The target was a DUF2258 domain-containing protein from the TACK group.

Target sequence: MPYELSSGLVIAGAYADKIRRTLFAQAKSINVSTDEVVRASAELNVVLYEILVNRLKIDKGDAVRIRIEYNVNDGKIEWLYGTLKIEAFKRINDEEVGKIVREIIAKAEELIKERLGR

Starting minibinder sequence: EEEEEEDEDEEILERFYELFLEPYENDDEDNEEEIEELLEEYMRRKGINLGNMSDNELVFFRNYILDLIMLIAYEFRRRREEEEEEEQ

Backbone model:
């Protein structure tokens, strides 16, 4: 009976917009008003801000996947917060990645020779 | 109390709600510049200072305050509709 909202894997800075767009898309096939979709998505996004930003300190370049179930009763969306699941992924520091990339590509031919036993 | 400031902001909140809904009700969309201008004015009226925020903080805070504004605007709209029904 419950519906499910899933953000999919999304860049963390875009989570709120993804939640809104996904719920609006689902709402086209369920009996809720546009006003209720605005209210419900905003409510969830406020809760997610506390979790992702205030507590987890997520960075806008990180990634998240958010899943939550909800009921629709009398045209109202009721979030089932006990079903909320969040996967959070930290981005490796770009400077660290860049240093390694530069080091390895500078000697790529030597590296290949070494692997081939030369 | 600070109720006078919220009442003075009611026109801004109604405009926010209209602009926010347009992209979702219509296929098209893009009134983000007007939304940004209203958001900046609303924050200025509420004394919210963005000048000390990093780019990371701004990305998240903008969406946060927008969602809060939508909840408030929804509540004002709901109360107005109830008043009109009772007057009939």
């Amino acid at each position: 009976m419950p519906y499910e909202l899933s953000s999919g894997l999304v860049i963390a800075g875009a989570y709120a917009d993804k939640i809104r767009r996904t719920l609006f898309a689902q709402a086209k096939s369920i009996n809720v008003s546009t006003d209720e979709v605005v209210r419900a998505s905003a409510e969830l996004n406020v809760v997610l801000y506390e979790i992702l930003v205030n507590r987890l300190k997520i960075d806008k370049g990180d990634a998240v996947r958010i899943r939550i179930e909800y009921n629709v009763n009398d045209g109202k969306i009721e979030w089932l917060y006990g079903t909320l699941k969040i996967e959070a992924f930290k981005r490796i520091n770009d400077e660290e990645v860049g240093k390694i990339v530069r080091e390895i590509i500078a000697k790529a031919e030597e590296l290949i020779k070494e692997r081939l036993g030369r | 109390e600070e109720e006078e400031e919220e009442d003075e902001d009611e026109e801004i909140l109604e405009r926010f709600y209209e602009l926010f809904l347009e992209p979702y009700e219509n296929d098209d969309e893009d009134n983000e510049e007007e939304i940004e201008e209203l958001l900046e004015e609303y924050m200025r009226r509420k004394g919210i200072n963005l000048g000390n925020m990093s780019d990371n903080e701004l990305v998240f805070f903008r969406n946060y305050i927008l969602d809060l504004i939508m909840l408030i605007a929804y509540e004002f709209r709901r109360r107005r509709e109830e008043e009109e029904e009772e007057e009939q």

Nothing was measured; all structures and effects on binding were computed predictions.

Predicted binding by the Tyr24Gly/Leu71Ala variant trailed far behind that of the starting design. Binder Tyr24 had rested against target Arg21 and Phe24, and Leu71 against target Arg39, Ala42 and Glu43. Trimming both, on helices 1 and 3 respectively, left no reliable pose, probably because too much packing surface was removed.

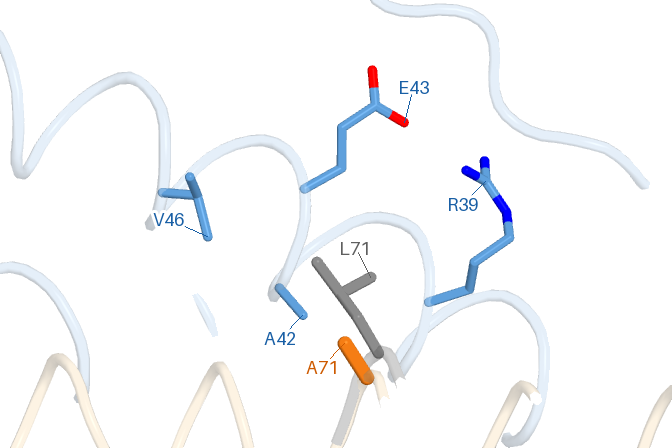
Leu71Ala beside target Arg39, Ala42 and Glu43, with the old side chain gray, the new one orange and target residues blue. Throughout, dashed lines are the polar contacts of just the one model drawn; a bond that most other predictions lack is treated as absent in the text.

Modeling suggested that, upon Asp67His and Tyr74Lys, the binder lost much of its affinity. On helix 3, Asp67 had formed a salt bridge with target Arg20 and a hydrogen bond with target Asn45, while Tyr74 lay against target Asp35 and Arg39. The variant could not be placed reliably; removing an acid and adding a base may have suited these arginines poorly.

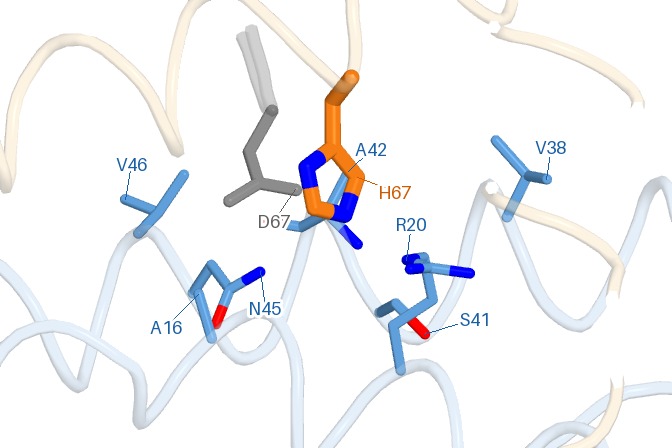
Asp67His near target Arg20, Ala42 and Asn45.

Carrying Glu25Trp, Phe60Ile and Asp67Thr, the binder was expected to attach far less firmly. Binder Glu25 had only grazed target Thr34, but Phe60 had been extensively packed and Asp67 had paired with target Arg20. No dependable complex emerged to separate their effects.

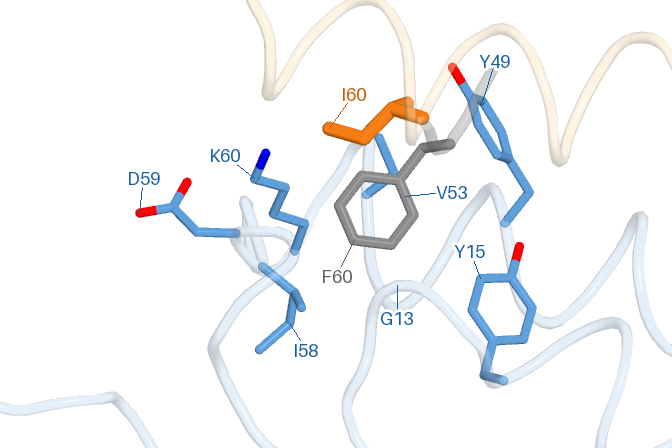
Phe60Ile among target Tyr15, Tyr49, Val53 and Ile58.

Phe20Leu with Phe60Leu merited a look because it greatly impaired predicted binding. On helix 1, Phe20 had covered target Arg20 and Val38. Leucine kept both binder positions hydrophobic, yet the pose became uncertain, suggesting that ring size or shape mattered at one or both.

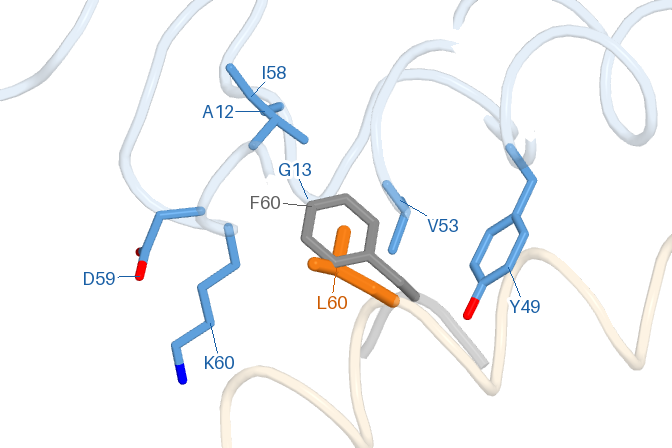
Phe60Leu among target Tyr49, Val53 and Ile58.

Taken on its own, Phe60Ile appeared to strongly disfavor binding in the model. From helix 3, Phe60 had filled a pocket lined by target Ala12, Gly13, Tyr15, Tyr49, Val53, Ile58, Asp59 and Lys60. Smaller, branched isoleucine presumably could not span it, and this mutation alone left no credible pose.

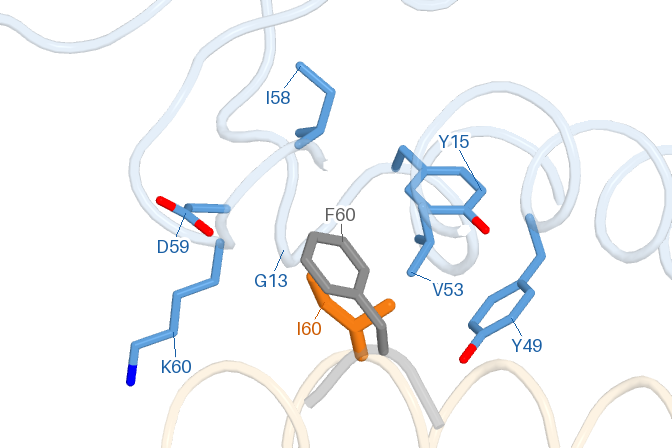
Phe60Ile with target Gly13, Tyr15, Tyr49 and Lys60.

Computed binding by the Tyr24Gln/Glu25Met variant trailed that of the parent sequence, still the starting design. Neither new side chain held a lasting contact, and binder Asn63 lost its hydrogen bond to target Arg20. Removing the ring that had lain against target Arg21 and Phe24 was a plausible cause.

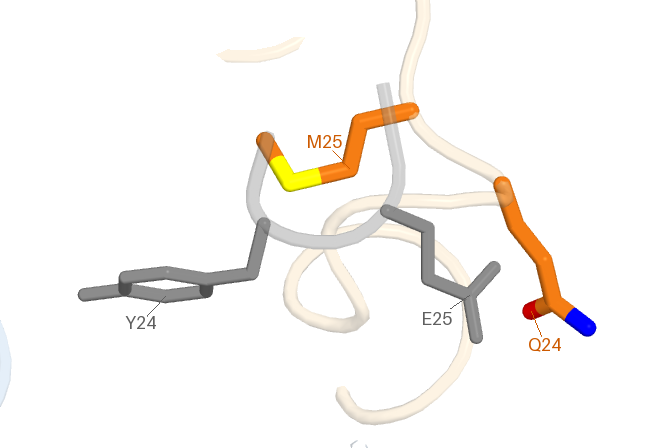
Tyr24Gln and Glu25Met, with the old binder overlaid on the new pose and no target residue close enough to draw.

Upon Phe20Ile and Asp55Ala, modeling suggested, the binder lost affinity. Binder Ile20 still reached target Val38 but no longer target Arg20, and binder Tyr24 slipped off target Arg21. Binder position 55 merely brushed target Lys60 either way, making the missing ring the likelier explanation.

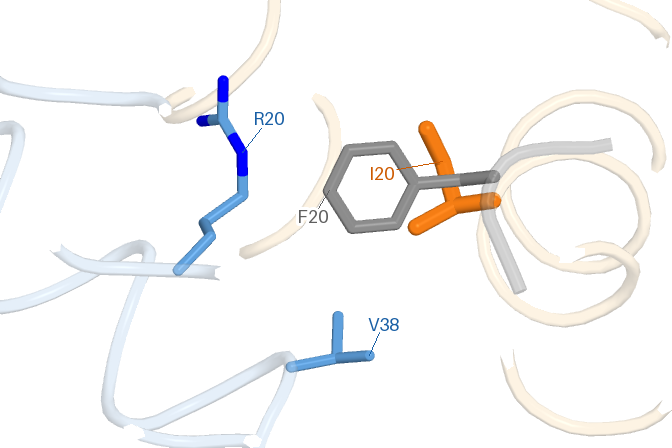
Phe20Ile beside target Arg20 and Val38.

Carrying Leu21Val, the binder was predicted to attach more firmly. This helix 1 residue kept its contact with target Thr34 and gave up target Val38, while binder Glu25 gained a hydrogen bond to that threonine. The shorter side chain may have let the helix settle more favorably. This variant became the parent sequence.

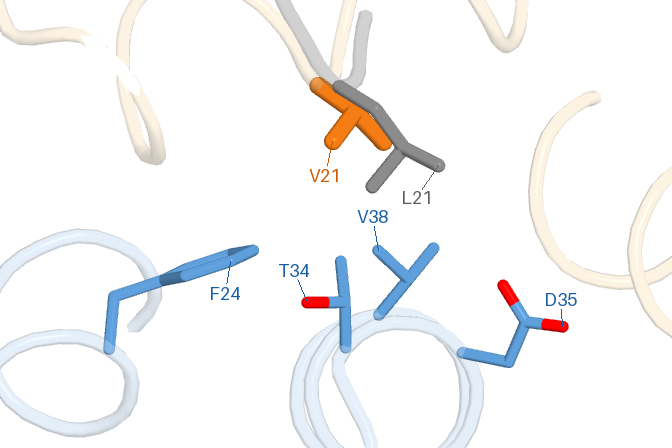
Leu21Val near target Phe24, Thr34 and Val38.

The combination of Tyr17Phe, Glu25Ser and Tyr74Phe was notable for sharply impairing modeled binding. On helix 1, Phe17 lacked the hydroxyl that had bonded to target Asp35, and Ser25 lost the hydrogen bond to target Thr34. Binder Phe74 stayed against target Asp35 and Arg39, so the helix 1 losses seemed more likely responsible, although packing also thinned elsewhere.

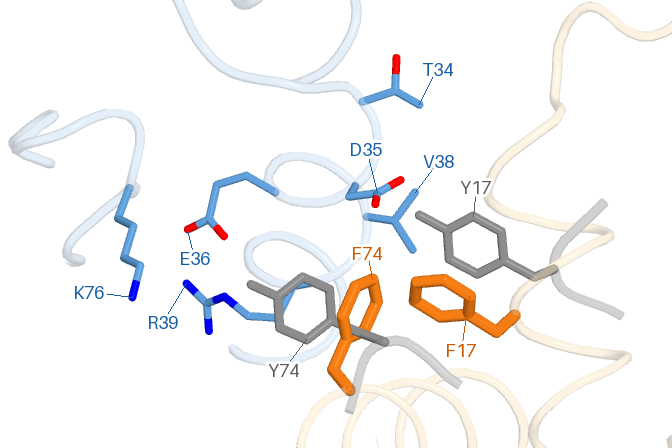
Tyr74Phe and Tyr17Phe around target Asp35, Val38 and Arg39.

Taken together, Glu25Ala and Asp30Glu appeared to favor binding in the model. Binder Ala25 traded target Thr34 for target Phe24, while Glu30, in a binder loop, only skimmed target Arg21. Binder Val21 moved onto target Val38, and binder Tyr24 gained contact with target Asp17 and a hydrogen bond to target Arg20. This reseating may have outweighed the lost bond to the threonine. Both mutations were kept.

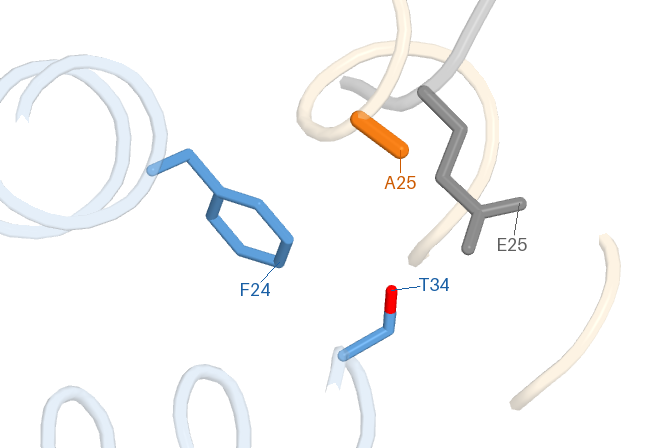
Glu25Ala beside target Phe24 and Thr34.

Predicted binding by the Asn63Leu/Tyr64Arg/Asp67Glu variant fell far below that of the new parent sequence. Along helix 3, Leu63 added contact with target Tyr15, but Arg64 lost target Val46. Binder Glu67 still bonded to target Asn45 yet dropped the salt bridge to target Arg20 and the packing against target Ala42, hinting that side-chain length mattered as well as charge.

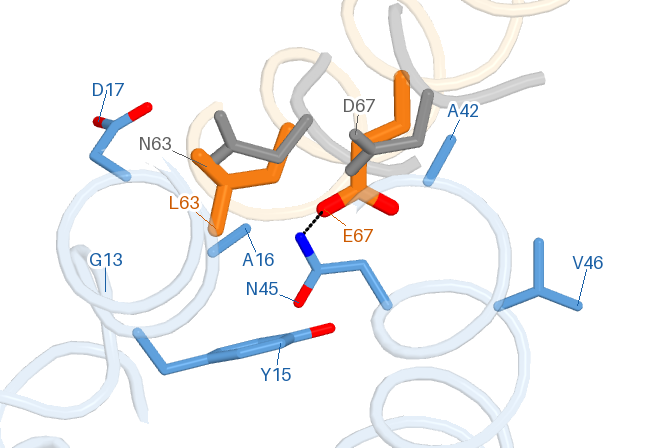
Asp67Glu and Asn63Leu near target Tyr15, Ala16, Ala42 and Asn45.

Modeling indicated that, upon Tyr17Phe, Leu66His and Leu71Ala, the binder lost a great deal of affinity. Binder Phe17 again could not hydrogen-bond to target Asp35, and Ala71 scarcely reached target Ala42, abandoning the rest of leucine's patch. Closer packing of binder His66 against target Arg20 apparently did not compensate.

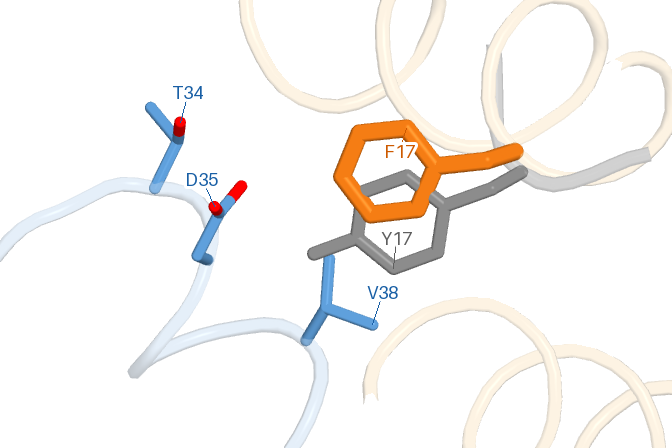
Tyr17Phe beside target Thr34, Asp35 and Val38.

Carrying Asn56Leu, Leu71Asp and Arg77His, the binder was expected to hold on much less firmly. On helix 3, Asn56 had hydrogen-bonded to the backbone of target Lys60, and Arg77 had formed a salt bridge with target Asp35. Binder Asp71 would also put a charge at a packed site near target Glu43, though without a trustworthy pose these explanations remained conjecture.

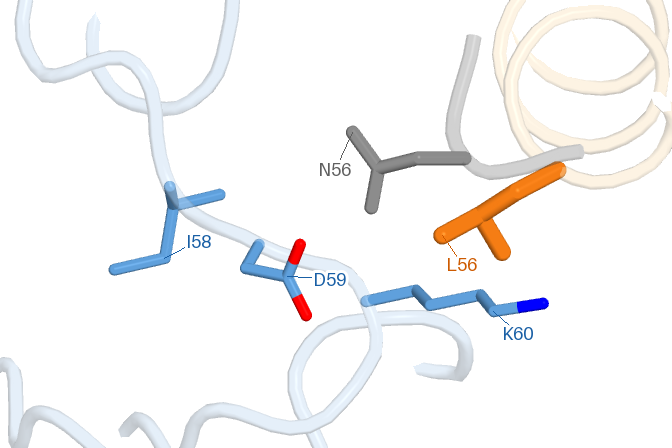
Asn56Leu near target Ile58, Asp59 and Lys60, with the variant overlaid on the earlier design's pose.

Asp28Tyr, Tyr64Asp and Leu71Tyr deserved a look because together they severely impaired predicted binding. Binder loop residue Asp28 had made a backbone hydrogen bond with target Arg21, and binder Tyr64 had covered target Val46 and Tyr49. Aspartate probably suited that hydrophobic patch poorly, and tyrosine may have crowded leucine's site, but the complex was too uncertain to tell.

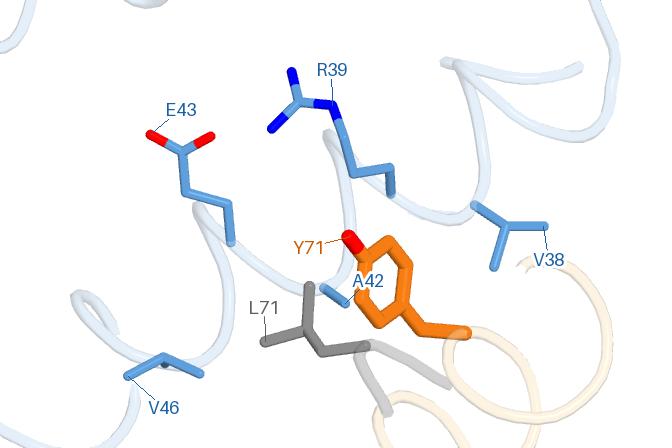
Leu71Tyr near target Arg39, Ala42 and Glu43.

Taken as a set, Tyr24Phe, Phe60Leu and Leu66Trp appeared to heavily disfavor computed binding. Without its hydroxyl, binder residue 24 lost hydrogen bonds to target Asp17 and Arg20. Binder Leu60 reached only target Val53, Asp59 and Lys60, leaving much of the pocket untouched. Either loss could have outweighed the new packing of binder Trp66 against target Arg20.

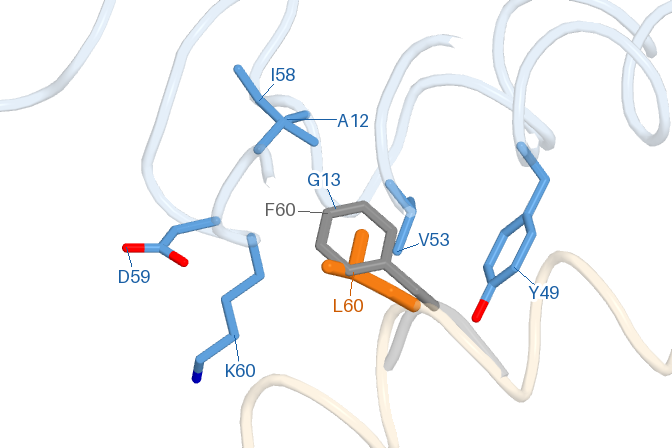
Phe60Leu with target Tyr49, Val53, Asp59 and Lys60.

Predicted binding by the Ile12Leu/Ala25Tyr variant surpassed that of the parent sequence. Position 12, on helix 1, made no persistent target contact before or after. Binder Tyr25 formed a backbone hydrogen bond with target Lys28, and binder Val21 took over the contact with target Phe24. The gain may have reflected helix placement more than the new ring. Both mutations were carried forward.

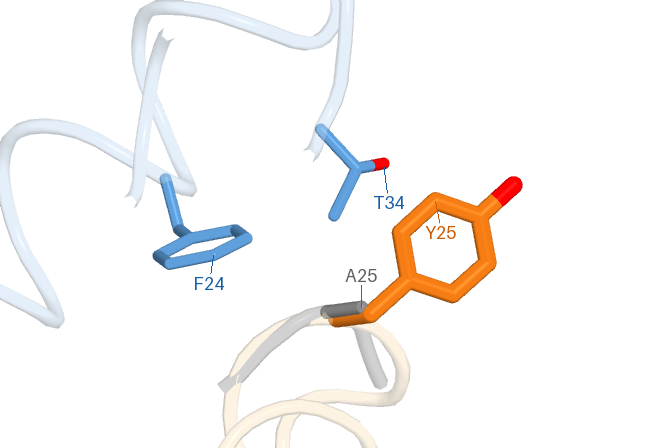
Ala25Tyr beside target Phe24 and Thr34.

Modeling suggested that, upon Tyr25Leu, Leu66Ile and Leu68Ile, the binder gained affinity. Binder Leu25 exchanged the bond with target Lys28 for packing against target Phe24 and Thr34. On helix 3, Ile66 still only grazed target Arg20 and Ile68 still met target Val46, so the hydrophobic fit at position 25 was the likeliest contributor, though it was not isolated. All three mutations were kept.

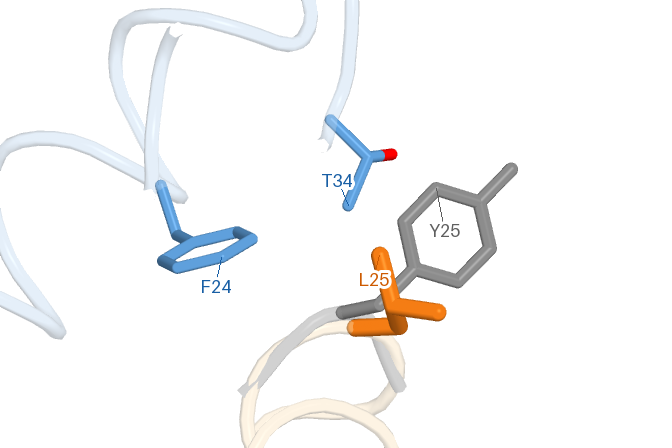
Tyr25Leu beside target Phe24 and Thr34.

The best design overall was this last variant: EEEEEEDEDEELLERFYELFVEPYLNDDEENEEEIEELLEEYMRRKGINLGNMSDNELVFFRNYIIDIIMLIAYEFRRRREEEEEEEQ

It differed from the start by Ile12Leu, Leu21Val, Glu25Leu, Asp30Glu, Leu66Ile and Leu68Ile, and was predicted to bind far better, with a confidently modeled interface.

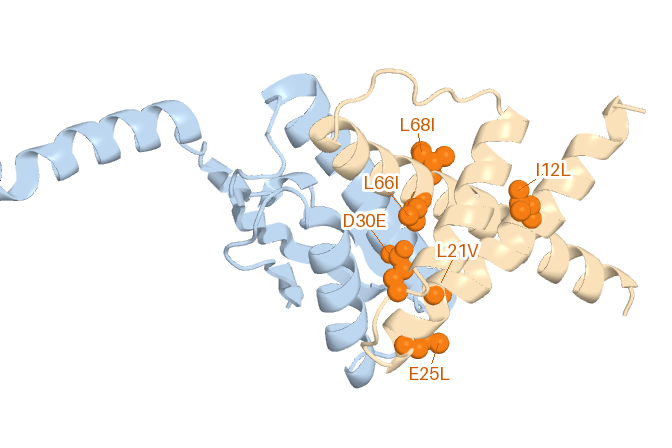
The final complex, with the target pale blue, the binder pale orange and side chains that differ from the start as orange spheres.

On binder helix 3, the predictions most clearly favored Phe60 in the pocket around target Tyr15, Tyr49 and Val53. Evidence from combined mutations also supported a short acid at 67 for target Arg20, tyrosine at 64 over target Val46 and Tyr49, and leucine at 71 against target Ala42. Binder Asn56, Tyr74 and Arg77 supplied polar contacts whose individual value went untested.

On binder helix 1, the predictions favored Tyr17 and Tyr24, with hydroxyls for target Asp35 and for target Asp17 and Arg20 respectively, and phenylalanine at 20. The room for improvement lay facing target Phe24 and Thr34, where the best design placed valine at 21 and leucine at 25. The predictions argued against shrinking the aromatic anchors, removing those hydroxyls, disrupting the salt bridges, or putting charges at binder positions 64 and 71.